# Redesigning a minibinder against a bacterial gamma-glutamylcyclotransferase

The starting design is a helical minibinder of 67 residues, directed against a bacterial gamma-glutamylcyclotransferase. All structures and binding outcomes described here come from computational prediction, and none has been measured.

Target sequence: MITKLQPHQVFVYGANLAGRHGAGAAKQAMQWGAVYGRDGLSGQTYGICTKDAQIRTLPLHRIQEHVSEFLYESEERPQLEFLVTRIGCGLAGYTDEQIAPMFRHASANVKLPELWVKLLSAQQK

Starting binder sequence: DVNNALELPFDAKELRKYLRRRKGFRSMDPEVYHQAFRLHRLAKNASPEEREKYMQEIEKLLEKAKV

Here is the predicted structure of the unmutated complex.
Amino acid sequence: MITKLQPHQVFVYGANLAGRHGAGAAKQAMQWGAVYGRDGLSGQTYGICTKDAQIRTLPLHRIQEHVSEFLYESEERPQLEFLVTRIGCGLAGYTDEQIAPMFRHASANVKLPELWVKLLSAQQK
Amino acid sequence: DVNNALELPFDAKELRKYLRRRKGFRSMDPEVYHQAFRLHRLAKNASPEEREKYMQEIEKLLEKAKV
């Protein structure tokens, strides 16, 4: 569980399209600069949308689009370290095996959950 | 409608919006998305002559990935 951030670290959490950060990792992100009404980069946080404005889980291809935007943005900022939570999993209803592959091409400054690292290492392509 | 590649200094958000608006595109292959964003970065930094090439490669990639 991530409890503090160094100045160069960015907390990456699952967001919704309305920017309502009321529970879970999104509520935690408020302490590090997430702003009501926003996703994406804000303070020392990055919100990847996994739910729509009515808090319904997005289809996987929509989550993939937001993950791809995040990966691009992280590559533009190699001086930052992005600490990724298990977005889209748990109450959102997708498994780690469904979400982790979206991050296969993450650059070195993107730190994935250990389970995802193991899953990606085991998944041959 | 996005074929105006020479005027396309898109940031990642605009590329994501373009992919979202492209009807029939529903690839779940992370490699397709990675390649599209990579080609966009290359186009952004390319000479005008090479920029059109990269934007055409994006269109080919997305056409092959259509459902």

The binder lies along a helical stretch of the target running from L60 to E76. From binder helix 2, A12 touches target Y72, R16 forms a salt bridge with target E69, and R20 sits against target R62. In the loop that follows, M28 rests on target L60 and H61. From helix 3, P30, E31 and H34 meet the target between P101 and H105, while Y33, F37 and R41 follow it from Q64 to E76.

Each step makes substitutions in the binder and compares the result with the incumbent, the best design so far.

## Step 1: S27A + R41T

Loop residue S27 grazes target H61. R41, in helix 3, packs against target Y72 and E75, hydrogen-bonds to the Y72 backbone and forms salt bridges with E75 and E76.

The pair is expected to reduce affinity sharply, and no reliable pose emerges. Threonine is short and uncharged, so lost salt bridges are a plausible cause, although S27A may contribute.

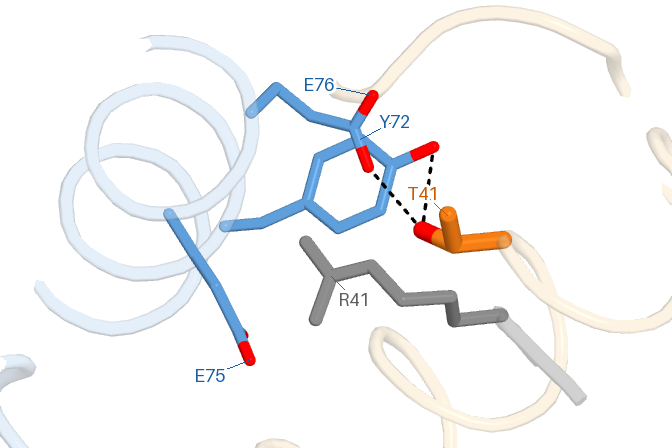
R41T beside target Y72, E75 and E76, with the old side chain in gray, the new one in orange and target residues in blue. Each close-up shows one of several predicted models, with close polar atoms joined by dashes; some don't hold up in repeat predictions, and the text doesn't count them.

## Step 2: K13Y + R41W

K13, in helix 2, only brushes target E69, while R41 pairs with target E75 and E76.

This variant is a far poorer predicted binder, with no dependable placement on the target. Both substitutions put an aromatic ring where a positive charge faced glutamates, which probably suits this acidic surface badly.

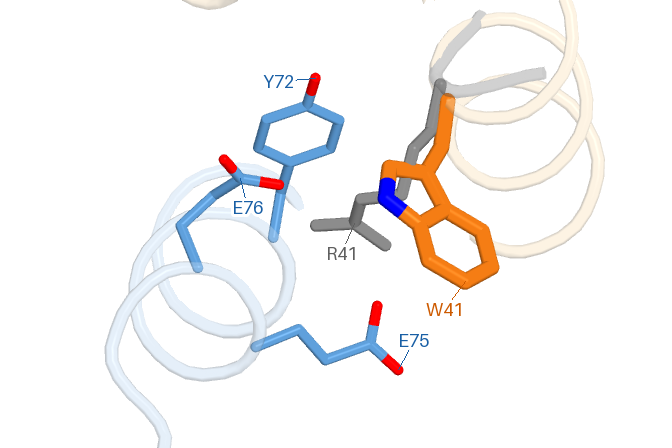
R41W near target Y72, E75 and E76, with the variant laid onto the earlier design's pose.

## Step 3: E31D

E31, early in helix 3, packs against target H105 and hydrogen-bonds to it.

The substitution is expected to enhance affinity, and the variant becomes the incumbent. D31 keeps the hydrogen bond and adds a salt bridge to target R104, as does the binder's nearby D29. Aspartate is one methylene shorter than glutamate, which seems to position the same charge better for this target loop.

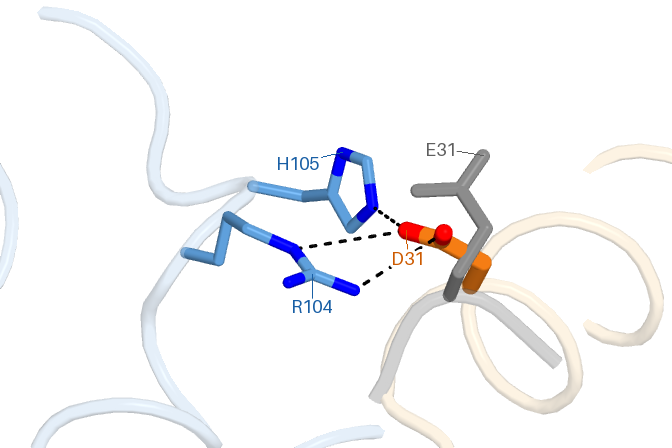
E31D with target R104 and H105.

## Step 4: R16H

R16, in helix 2, lies across target E65, H66 and E69, forming a salt bridge with E69.

Histidine here is predicted to be severely damaging, and the complex cannot be modelled with confidence. Because the substitution stands alone, the loss belongs to position 16. Histidine is shorter and mostly neutral, so it probably supplies neither arginine's reach nor its charge.

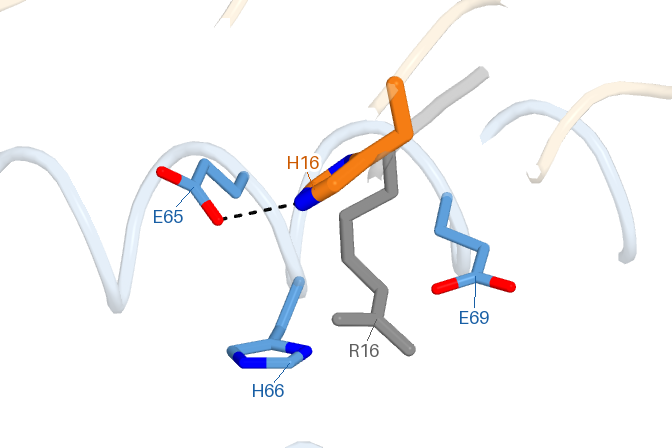
R16H with target E65, H66 and E69.

## Step 5: R16Q + R26K

R16 pairs with target E69, and loop residue R26 leans on target H61.

Together the substitutions are expected to reduce affinity greatly, leaving the pose uncertain. Glutamine can hydrogen-bond but cannot form a salt bridge. That fits a need for charge at position 16, though R26K is not tested separately.

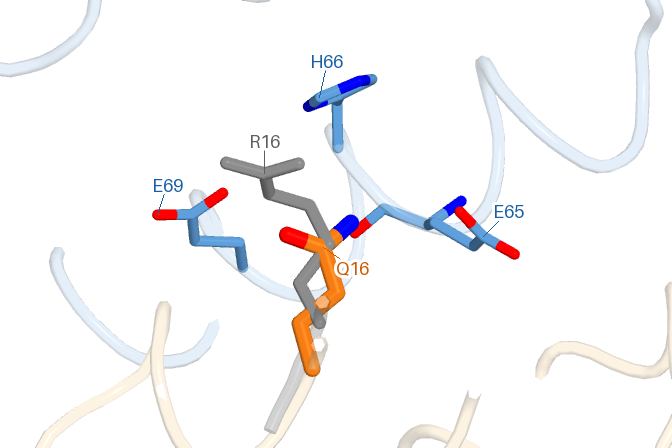
R16Q with target E65, H66 and E69.

## Step 6: R16H + R26A

The same arginines are replaced, R16 over target E65, H66 and E69, and R26 against target H61.

The result is a much poorer predicted binder that lacks a credible pose. R16H alone does comparable harm in step 4, so this says little about alanine at position 26, except that it offers no rescue.

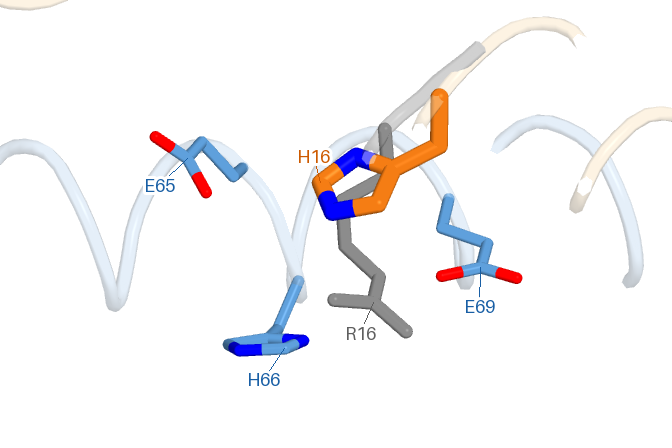
R16H, from the variant that also carries R26A, with target E65, H66 and E69.

## Step 7: R20K + S27N

R20, in helix 2, packs against target R62, bringing like charges close. S27 makes only glancing contact with target H61.

The combination is predicted to be highly damaging, and no trustworthy complex forms. Lysine retains the positive charge beside target R62, while asparagine may disturb the binder's loop. Without a pose, the contacts cannot explain the loss.

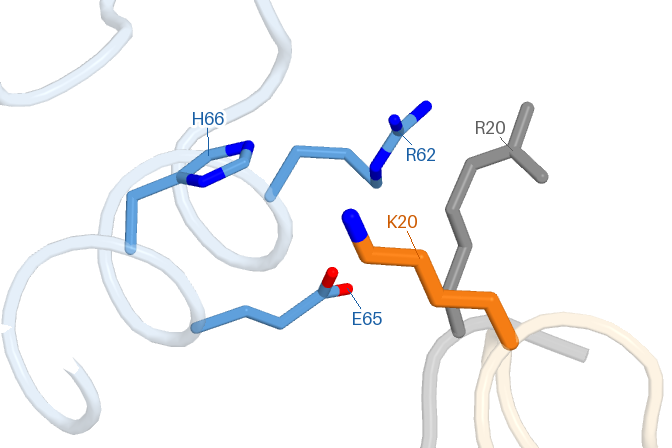
R20K with target R62, E65 and H66.

## Step 8: A12D + R20E

In the incumbent, A12 of helix 2 packs against target E69 and Y72, and R20 adjoins target R62.

These substitutions are expected to reduce affinity steeply, with the binder's position unresolved. Glutamate might complement target R62, but both new side chains bring negative charge toward a glutamate-rich helix. Repulsion, such as between binder D12 and target E69, is a reasonable but unproven explanation.

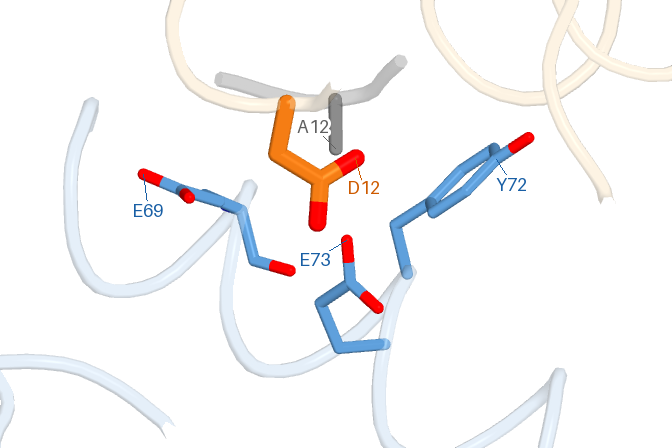
A12D near target E69, Y72 and E73, with the variant laid onto the earlier design's pose.

## Step 9: R21S + Y33R

R21, in helix 2, has no lasting contact with the target. Y33, in helix 3, rests on target Q64, E65 and S68.

The variant is a far poorer predicted binder and has no convincing pose. Exchanging a flat ring for a flexible, charged chain probably spoils the packing, although R21S could also affect the binder's own helix.

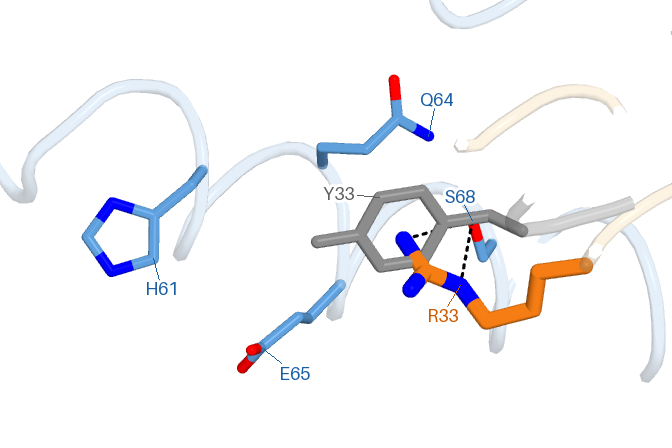
Y33R with target H61, Q64, E65 and S68.

## Step 10: R16K + R26K

R16 spans target E65, H66 and E69, while R26 touches target H61.

The pair is expected to reduce affinity, though less drastically than the earlier replacements of R16. K16 preserves the packing and the E69 salt bridge and adds a hydrogen bond to target H66. K26 still touches H61.

Step 5 differs only in having glutamine at position 16, so positive charge there appears valuable. The contacts do not explain the remaining deficit, which could come from either lysine.

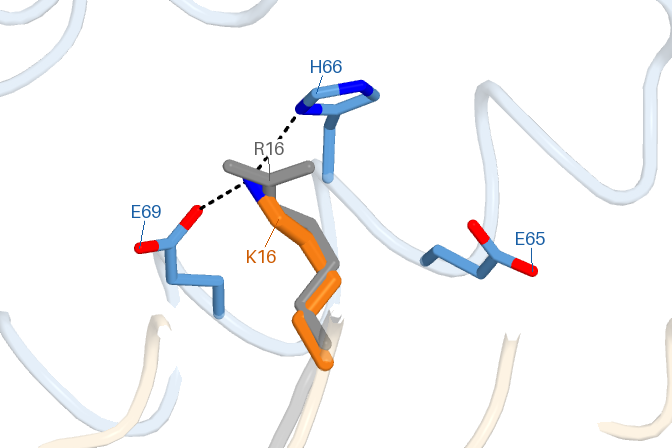
R16K with target E65, H66 and E69.

## Step 11: L19F + F37L

L19, in helix 2, lightly touches target E65. F37, in helix 3, packs against target S68, E69 and Y72.

This exchange is predicted to be very damaging, and it yields no reliable pose. Leucine may fail to fill the space of the ring at position 37, or phenylalanine may crowd position 19. Preserving hydrophobic character is evidently not enough.

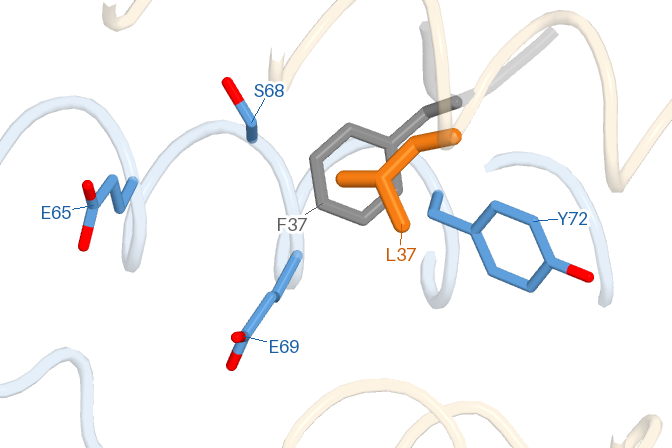
F37L with target E65, S68, E69 and Y72.

## Step 12: N45R

N45, in helix 3, makes no persistent contact with the target.

Arginine is predicted to be tolerated, with no clear gain, so the incumbent stays. R45 forms a salt bridge with target E76, but binder A12 loses contact with target E69 and binder D29 loses its bridge to target R104. These changes may cancel, or an ion pair at the edge may simply be worth little.

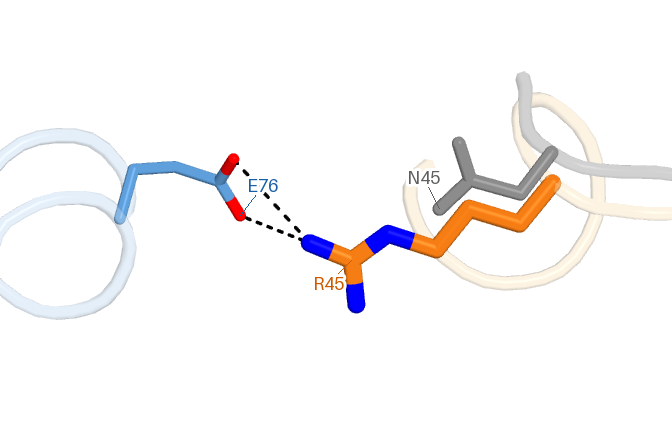
N45R with target E76.

## Step 13: Y33L

Y33 lays its ring against target Q64, E65 and S68.

Leucine alone is expected to reduce affinity substantially. L33 touches the same residues, and binder P30 gains contact with target Q64. However, binder R16 no longer packs on target E69, and binder M28 leaves target L60 and H61. The tyrosine therefore seems to set how the surrounding interface seats.

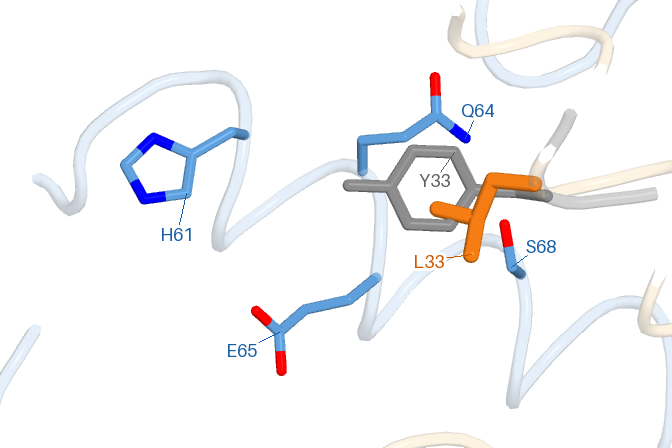
Y33L with target H61, Q64, E65 and S68.

## Step 14: R26Y + M28P

Both positions lie in the loop, where R26 touches target H61 and M28 packs against target L60 and H61.

The variant is a much poorer predicted binder. Y26 maintains contact with H61, but P28 loses the methionine's packing and merely skims target Q64. Proline restricts the backbone and may reshape the loop, though the tyrosine could share responsibility.

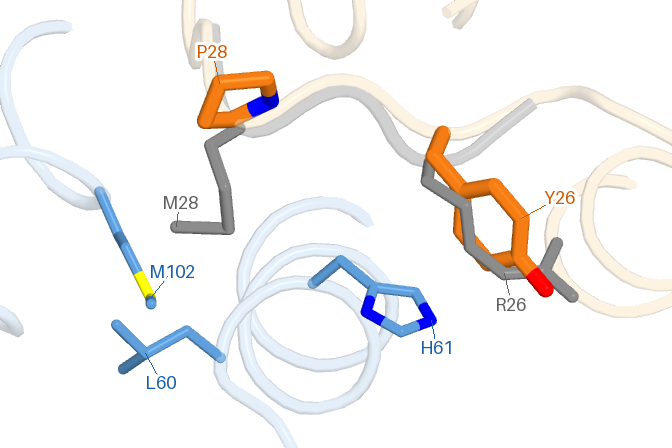
M28P and R26Y with target L60, H61 and M102.

## Step 15: D11S + M28T

D11, in the loop before helix 2, has no regular target contact. M28 covers target L60 and H61.

The pair is predicted to be advantageous and is carried forward with E31D. T28 keeps the packing with a smaller side chain, S11 stays clear of the target, and binder D29 loses its bridge to target R104.

The contacts do not account for the gain. Threonine may steady the loop, or removing an aspartate may ease long-range repulsion from the acidic site.

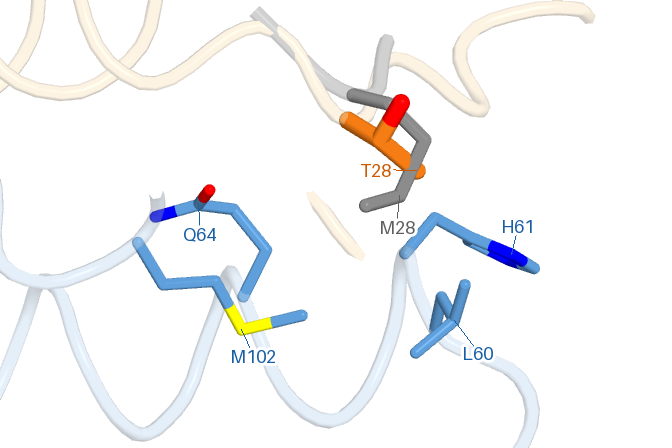
M28T with target L60, H61, Q64 and M102.

## Step 16: R20K + F37D

R20 still sits beside target R62, and F37 lies over target S68, E69 and Y72.

The substitutions are expected to reduce affinity heavily. K20 gains a salt bridge to target E65 but remains near R62, and D37 keeps only the Y72 contact. Binder A12 now meets target E73, while binder R16 loses target H66 and gains S68.

An acid replacing a ring near target E69 is a likely cause. However, R20K also appears in step 7 and cannot be excluded.

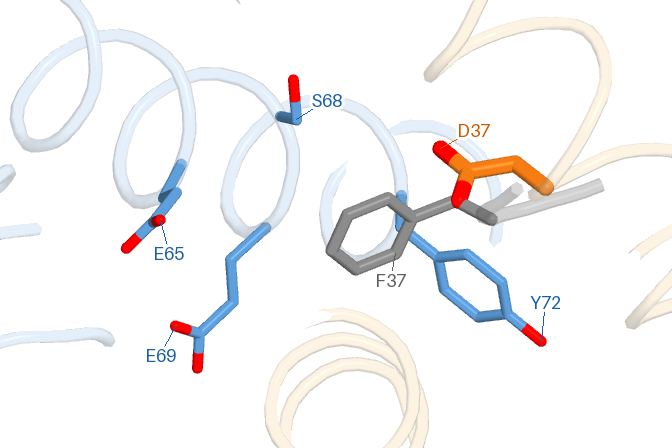
F37D with target E65, S68, E69 and Y72.

## Step 17: K13R + R20S

In the incumbent, K13 packs against target E69, and R20 presses its positive charge toward target R62.

This variant is a better predicted binder and becomes the incumbent. R13 retains the packing and forms salt bridges with target D39 and E69. S20 hydrogen-bonds to R62, replacing the like-charge encounter. Added attraction and relieved repulsion are both plausible benefits, and their shares cannot be separated.

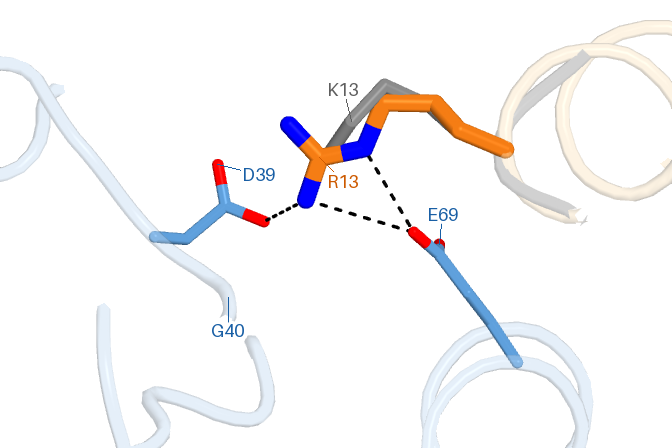
K13R with target D39, G40 and E69.

## Step 18: K60A

K60 belongs to binder helix 4 and does not engage the target.

Alanine is expected to leave affinity about the same, and it is not adopted. A60 makes no steady contact either, consistent with a position outside the interface.

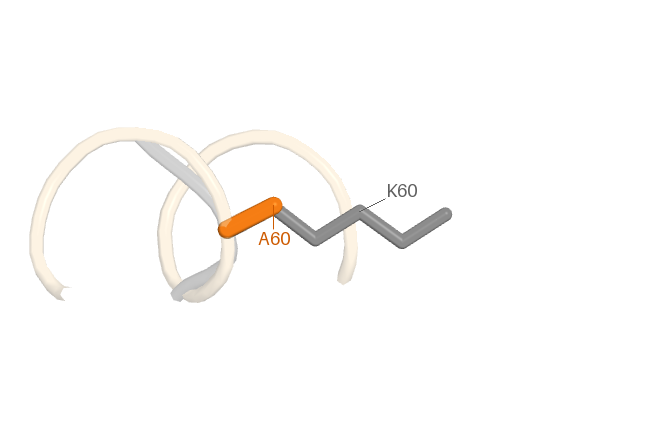
K60A, with no target residue close enough to be drawn.

## Step 19: R41K

R41 packs against target Y72 and E75, hydrogen-bonds to the Y72 backbone and pairs with E75 and E76.

Lysine is predicted to be tolerated without improvement, so the incumbent keeps arginine. K41 retains the salt bridges and Y72 packing but gives up the backbone hydrogen bond and E75 packing. Read alongside steps 1 and 2, this suggests that charge matters most here.

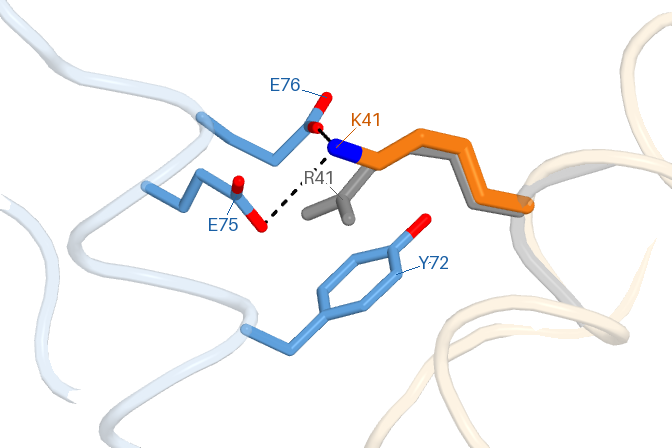
R41K with target Y72, E75 and E76.

## The resulting design

The best design is the incumbent from step 17, carrying D11S + K13R + R20S + M28T + E31D. It is a far better predicted binder than the start, and its interface is modelled with confidence.

Final binder sequence: DVNNALELPFSARELRKYLSRRKGFRSTDPDVYHQAFRLHRLAKNASPEEREKYMQEIEKLLEKAKV

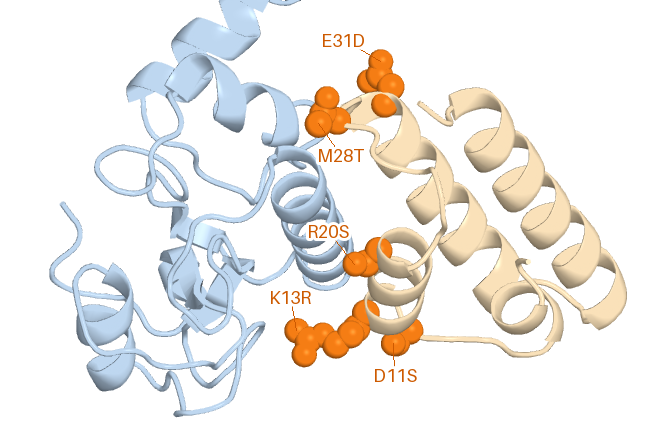
The whole final complex, with the target in pale blue, the binder in pale orange and side chains that differ from the start as orange spheres.

## What this target wants from a binder

The predictions favor positive side chains facing the target's acidic residues: arginine at binder position 16 for E69, arginine at 13 for D39 and E69, and arginine or lysine at 41 for E75 and E76. Opposite the target's basic residues, they favor aspartate at 31 for R104 and H105, and small, neutral serine at 20 for R62. The support for R13 and S20 comes from a single paired change.

Between these charges, the models favor aromatic packing: binder Y33 on target Q64, E65 and S68, and, less directly tested, binder F37 on S68, E69 and Y72. The best design also keeps a small alanine at 12 against target Y72, and a compact threonine at 28 against target L60 and H61.

The predictions argue against losing the charge at binder position 16 or 41 and against shrinking either ring. Acids at 12 or 37, lysine or glutamate at 20 and proline at 28 also look unfavorable, though each is seen only alongside another substitution. An extra salt bridge at the rim brings no clear predicted benefit.